# A nanobody interface on an ArsR-type protein

The surface that this nanobody covers on its target, an HTH arsR-type domain-containing protein, comprises an N-terminal loop, several helical stretches and an adjoining patch of strand. All structures and effects on binding described here are computed rather than measured.

Target sequence: MKIESPHTDDLDLAIAASSFAALGSEQRLGVLRVLVRAGPDGLNIGTLGERSGVTGSTLTHHVKILAQAGLVKQARQGRSIICAAVAYDQIKSLSNFLLTACCADSTTACKDHDHG

Starting nanobody sequence: EVQVVESGGGLVQPGGSLRLSCAASGFTFDFGSSLVAWYRQAPGNQHERVAIIAVNGVTSYPDSVKGRFTISRDNAKNTGYLQMNSLKSEDTAVYYCARTKQDSWFSGRFDYWGQGTQVTVSS

In silico complex, binder last:
């Protein structure tokens, strides 16, 4: 028997909280945003450092935290390690964790937050 | 091709303990970012996630097993574990190990599932 679960019902609160916490550093958020802007092909560490303004062991540290929080992936491409933000749908799903069931316990219609 | 295989199930008396293992193979470079979870299903019930762990050690449990179940992982061996203590008859179920792909954490779905291992808590 295969197990099927709704997307939003299965995103764990502790996992989500950990991933949001990884964004609570100005430098680390900046690194992630550079990767988001670079798109799915990502950047090598050198270019990431130039664009983010964070270099050396500090950059490596931030990338590790982002990867361990599920926000960045790394892949070998030739002699280089390429960093990329996770796909748009994953970032959207994490963000939607905050918005899912918006106003569900409210007795007033939530027209300003209609999200389809 | 990723494969996931559970082991360690069996028959145990109430109050007893079992340790489940989840061996995984076929992972590519950088798989260490995968989430590991344990689900269970008893006859007539829907599936329930009973533990989840991320590579950085963050864990979560529903109230029904919190304090009795402990999930862990050994990334060097690509193996997850579920230690189940103080077992109750309501813990009787088929237990499944599940893992995400590296870049699928937030979809709410697990991409790789084992066949399941039976746990029976009975006098």
């Amino acid at each position: 028997m295969k197990i099927e679960s709704p997307h939003t019902d299965d995103l764990d609160l502790a996992i989500a909280a950990s991933s949001f916490a990884a964004l609570g550093s100005e430098q680390r958020l900046g690194v992630l945003r550079v990767l988001v802007r670079a798109g799915p092909d990502g950047l090598n560490i050198g270019t990431l450092g130039e664009r983010s303004g964070v270099t050396g062991s500090t950059l490596t540290h931030h990338v590790k935290i982002l990867a361990q929080a599920g926000l960045v992936k790394q892949a070998r491409q030739g002699r280089s390690i390429i960093c990329a933000a996770v796909a748009y749908d994953q970032i959207k799903s994490l963000s939607n964790f905050l918005l899912t069931a918006c106003c569900a316990d409210s007795t007033t219609a939530c027209k300003d937050h209609d999200h389809g | 091709e990723v494969q996931v295989v559970e082991s360690g199930g069996g028959l145990v008396q109430p109050g007893g303990s079992l340790r489940l293992s989840c061996a995984a193979s076929g992972f590519t470079f950088d798989f260490g970012s995968s989430l590991v979870a344990w689900y269970r299903q008893a006859p007539g019930n829907q599936h329930e996630r009973v533990a989840i762990i991320a590579v950085n050690g963050v864990t979560s449990y529903p109230d029904s097993v919190k304090g009795r179940f402990t999930i862990s992982r050994d990334n060097a061996k690509n193996t997850g574990y579920l230690q189940m203590n103080s077992l109750k008859s309501e813990d009787t179920a088929v237990y499944y190990c599940a893992r995400t792909k590296q870049d699928s954490w937030f979809s709410g779905r697990f991409d790789y599932w084992g066949q399941g291992t039976q746990v029976t808590v009975s006098s």

Residues are numbered sequentially along each chain, not by an antibody scheme. Each round makes one swap in the template, the best binder so far.

## The CDR loops around the target's N-terminal region

Round 1 swaps Val58 to Phe, and the model predicts greatly impaired binding. In the template, this CDR2 valine rests against Ala14, Ile15 and Ser18 of a target helix. The variant cannot be placed reliably, which suggests that an aromatic ring is too large for the space.

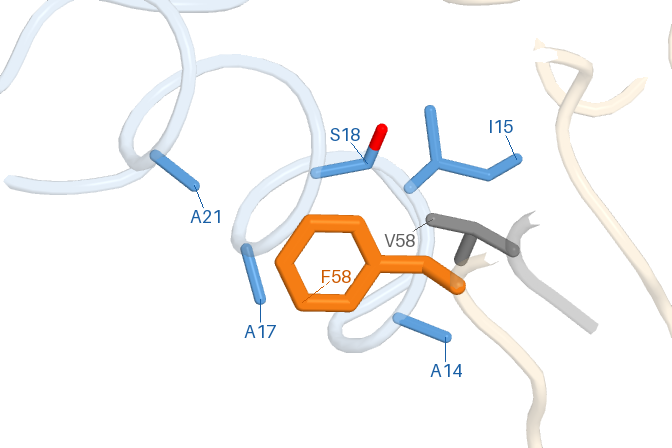
Val58 to Phe near target Ala14, Ile15 and Ser18, with the old side chain gray, the new one orange and target residues blue. Each close-up shows one of several predicted models, with close polar atoms joined by dashes; some don't hold up in repeat predictions, and the text doesn't count them.

The Arg109 to Ser variant of round 2, modelled with the target, appears to be a far weaker binder. Arg109 in CDR3 lies against target His7, and with serine no dependable pose emerges. The short side chain probably cannot reach the histidine ring.

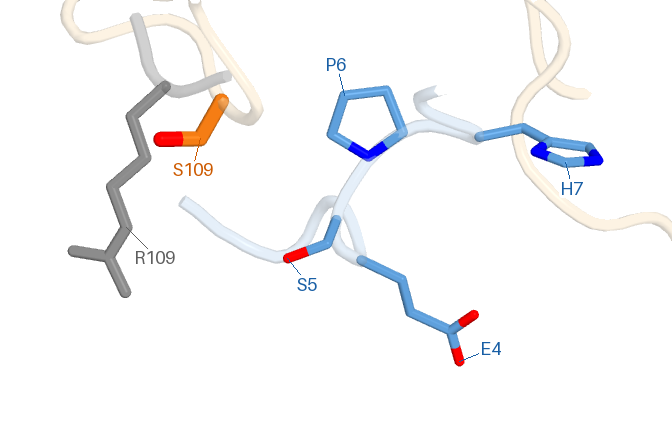
Arg109 to Ser beside target Pro6 and His7.

Carrying Gly108 to Ser in round 3, the binder is expected to attach less firmly. This CDR3 glycine grazes target Pro6, His7, Asp10 and Leu11, whereas serine only brushes Asp9. Such faint contacts explain little, but the loop may need glycine's small size or backbone freedom.

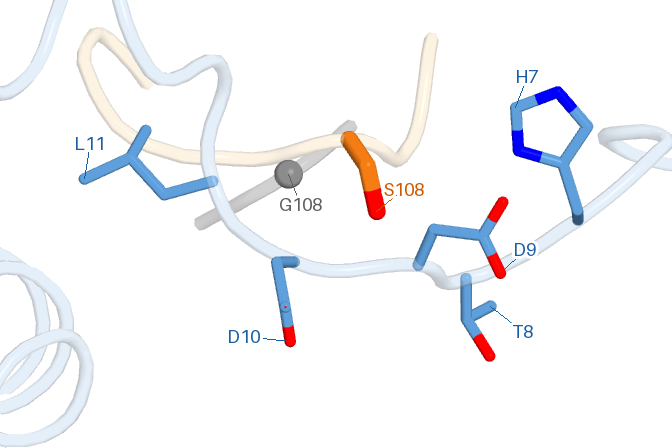
Gly108 to Ser beside target residues His7 through Leu11.

In round 4, the binder with Phe29 to His is a stronger predicted hit than the template. Neither side chain at this CDR1 position keeps a steady contact with the target, so the contacts do not explain the gain. The variant becomes the template, and His29 is carried forward.

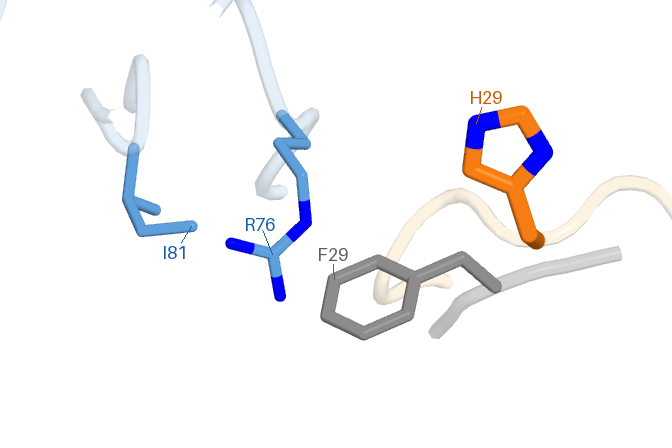
Phe29 to His, with target Arg76 and Ile81.

Round 5 swaps Val58 to Trp, which is predicted to destabilize the complex severely. Valine's fit against target Ala14, Ile15 and Ser18 gives way to an unresolved binding mode. Like phenylalanine, the bulky indole probably crowds the helix.

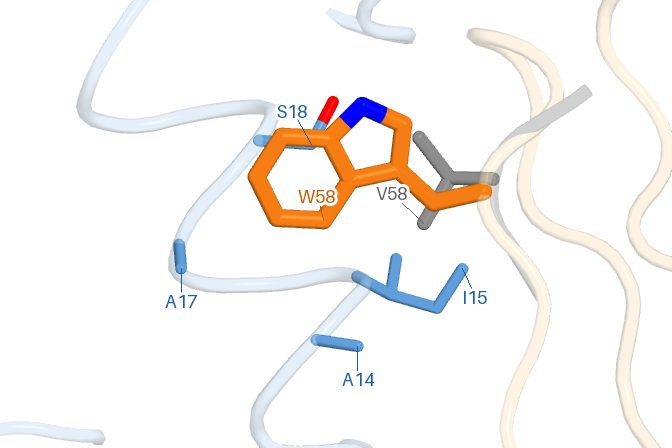
Val58 to Trp, overlaid on the template's pose, with target Ala14, Ile15 and Ser18.

For Gly108 to Glu in round 6, the model predicts much poorer binding. In the current template, Gly108 forms a backbone-to-backbone hydrogen bond with target Asp9, while glutamate instead leans on target Thr8 and Asp10. Elsewhere, binder Trp105 trades target Ile15 for Gln68, binder Val55 leaves Gln68, and binder Ala54 meets Ile15. The lost bond and a negative charge placed among the target's aspartates may both contribute.

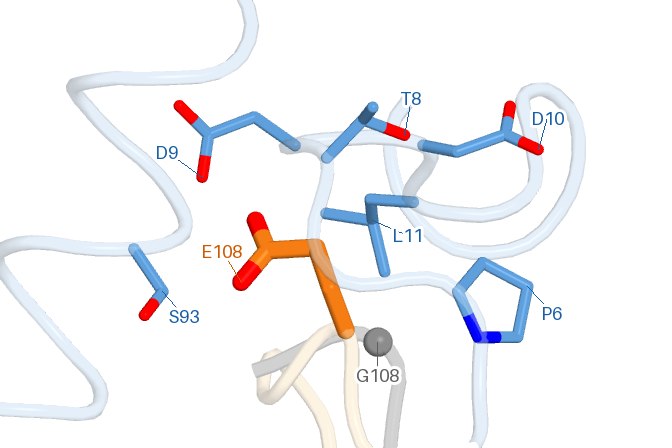
Gly108 to Glu beside target Thr8, Asp9 and Asp10.

The Val58 to Met variant of round 7 is modelled as a far weaker binder. No trustworthy arrangement replaces valine's packing on the target helix. Methionine is flexible as well as nonpolar, so flexibility apparently does not make up for extra length.

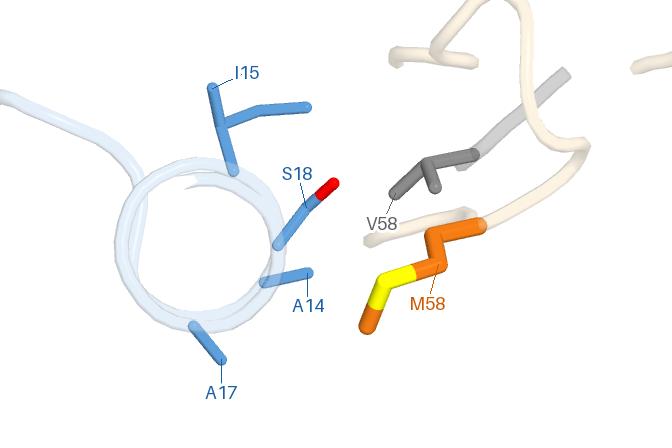
Val58 to Met near target Ala14, Ile15 and Ser18.

With Val58 to Leu in round 8, the binder is expected to attach much less firmly. Its position on the target becomes uncertain, although leucine adds just one carbon and branches one atom farther out. The surface at target Ala14, Ile15 and Ser18 seems to suit valine's compact, beta-branched shape.

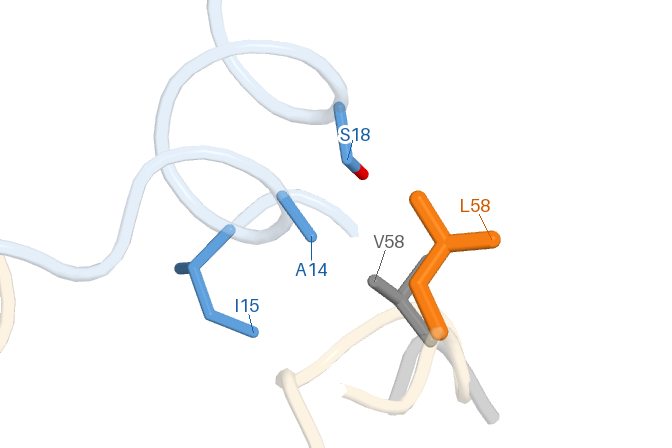
Val58 to Leu, overlaid on the template's pose, with target Ala14, Ile15 and Ser18.

## The CDR3 pocket and the strand patch

In round 9, the binder with Phe106 to Tyr is a far weaker predicted hit than the template. Phe106 in CDR3 nestles among target Leu11, Ser19, Gly70, Leu71, Gln90 and Leu94, and its backbone hydrogen-bonds to Gln90. The tyrosine variant has no reliable placement. Its hydroxyl plausibly lacks room or a polar partner in this leucine-lined pocket.

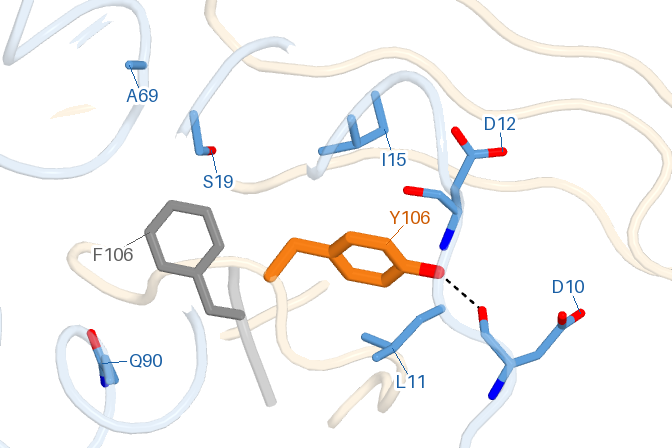
Phe106 to Tyr among target Leu11, Ile15, Ser19 and Gln90.

Round 10 swaps Ser104 to Thr, and the computed outcome is a less stable complex. Both residues only skim target Gln90, but the neighbouring CDR3 residue Asp103 stops packing against target Lys73. The added methyl group may nudge the loop out of position.

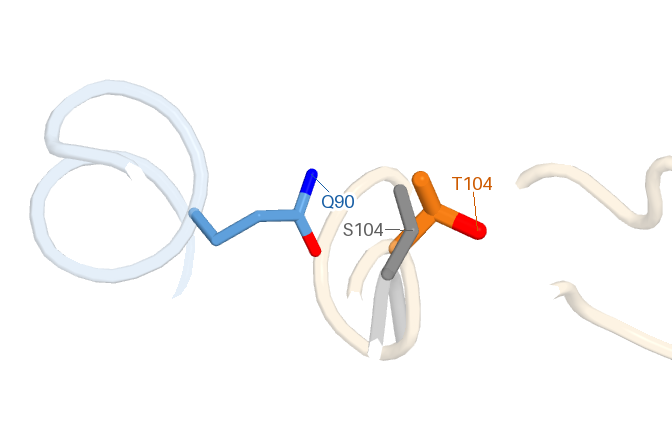
Ser104 to Thr beside target Gln90.

For Phe31 to Leu in round 11, the model predicts sharply impaired binding. Phe31 in CDR1 has no persistent target contact in the template, yet the variant cannot be positioned with confidence. The contacts leave this unexplained, though the ring might support the shape of its loop.

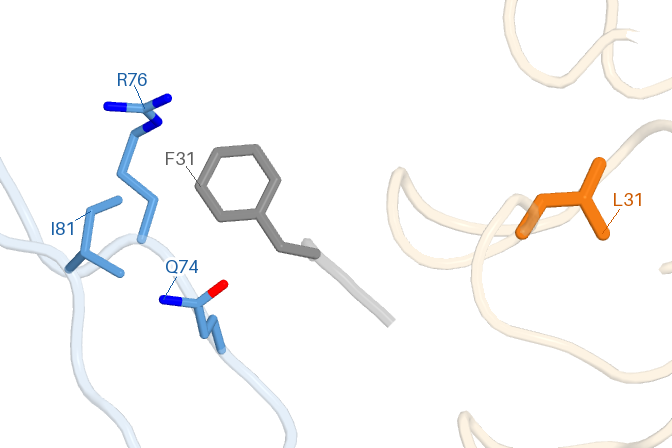
Phe31 to Leu, overlaid on the template's pose, with target Gln74, Arg76 and Ile81.

## The target's acidic loop

The Ser60 to Asn variant of round 12 appears, as modelled, to be a much weaker binder. Ser60 in CDR2 hydrogen-bonds to target Asp12, and asparagine yields no convincing pose. An amide can also donate a hydrogen bond, so the geometry of the short hydroxyl probably matters.

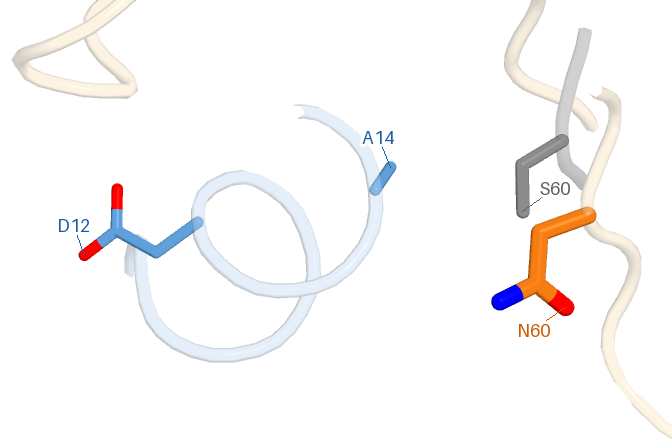
Ser60 to Asn beside target Asp12 and Ala14.

Carrying Gly108 to Ser in round 13, now alongside His29, the binder is expected to attach far less firmly. The backbone bond to target Asp9 disappears, serine merely grazes target Ser5, and the pose shifts. Binder Leu35, Val55 and Asn56 lose their respective contacts with target Ile15, Gln68 and Ser18, while binder Ala54 and Phe106 move against Ile15. The penalty exceeds that in round 3, perhaps because this template has a backbone bond to lose.

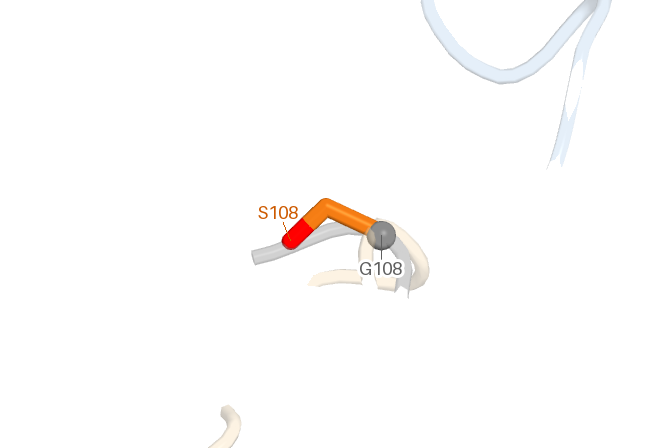
Gly108 to Ser, with the old binder overlaid on the new pose and no target residue close enough to draw.

In round 14, the binder with Ser60 to Arg is a much weaker predicted hit than the template. No credible pose remains to replace serine's bond to target Asp12. Arginine could in principle pair with that aspartate, but size seems to outweigh charge here, consistent with the asparagine result.

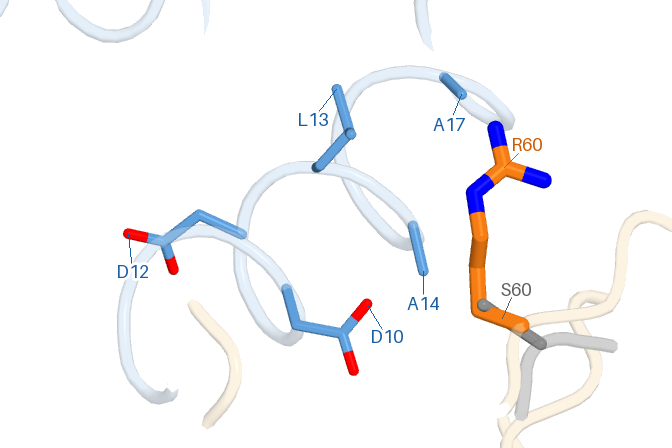
Ser60 to Arg near target Asp10, Asp12 and Ala14.

## CDR3 around target Gln90

Round 15 swaps Ser107 to Leu, which is predicted to destabilize the complex. Serine lightly touches target Gln90 and Ser93, whereas leucine presses against target Asp89 and Gln90. The fuller contact may be unfavorable because it shields polar groups from water without offering hydrogen bonds.

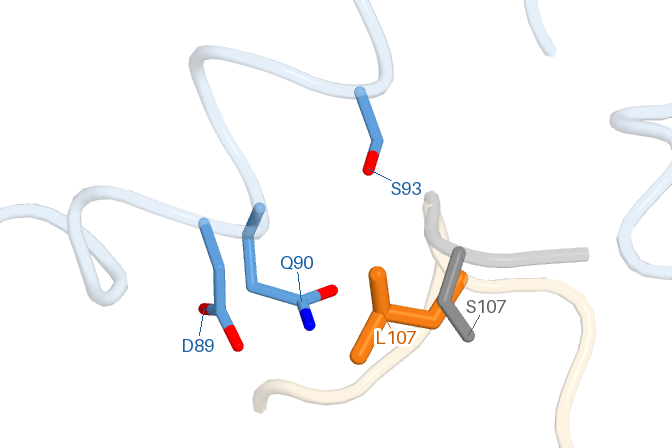
Ser107 to Leu beside target Asp89, Gln90 and Ser93.

For Phe106 to Leu in round 16, the model predicts improved binding. Leucine keeps the packing against target Gly70, Gln90 and Leu94 and the backbone bond to Gln90, but gives up Leu11, Ser19 and Leu71. Binder Trp105 now reaches target Leu11 and binder Ala54 meets target Ile15, while binder Asn56 loses its bond to target Ser18. Together with the tyrosine result, this suggests a tight pocket where a smaller nonpolar residue lets its neighbours settle. The swap is kept.

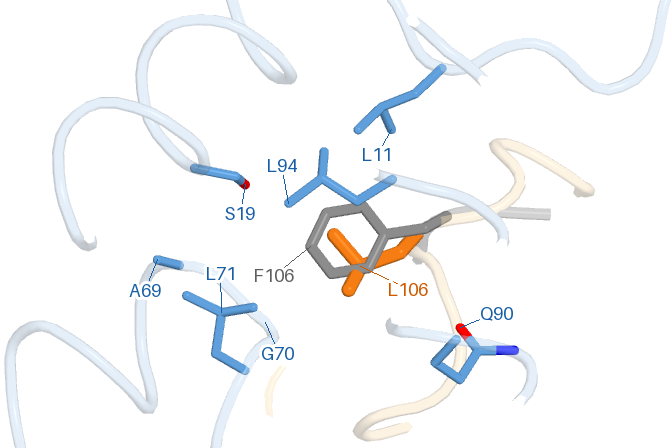
Phe106 to Leu among target Leu11, Gly70, Gln90 and Leu94.

## The whole interface

The best design combines Phe29 to His with Phe106 to Leu. It is predicted to bind far better than the starting nanobody, and its interface is modelled with confidence.

Final nanobody sequence: EVQVVESGGGLVQPGGSLRLSCAASGFTHDFGSSLVAWYRQAPGNQHERVAIIAVNGVTSYPDSVKGRFTISRDNAKNTGYLQMNSLKSEDTAVYYCARTKQDSWLSGRFDYWGQGTQVTVSS

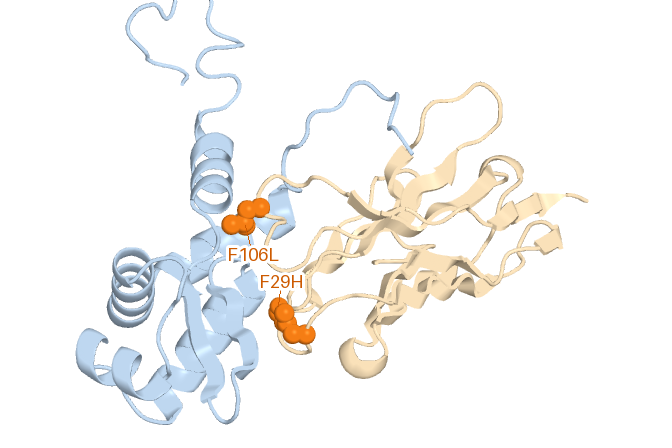
The final complex, with the target pale blue, the binder pale orange and the changed side chains, His29 and Leu106, as orange spheres.

The predictions favor a binder that surrounds target Ile15 with nonpolar side chains, here Leu35, Ile52, Ala54, Val58 and Trp105. Binder position 58 prefers compact valine to every larger residue tried, and position 106 prefers leucine to either aromatic. The backbones of binder residues 105 and 106 bond to target Gln90, as does Ser104. Target Asp12 takes a hydrogen bond from the small Ser60 and, in the final model, a salt bridge from binder Arg49.

Around this core, the predictions favor a binder with His29, Ser104, Gly108, Arg109 and Phe31, whose ring lies against target Gln74 and Ile81 in the final complex. They disfavor extra bulk at binder positions 58 and 60, a tyrosine hydroxyl at 106, a nonpolar leucine against the polar surface at 107, and an added side chain at 108.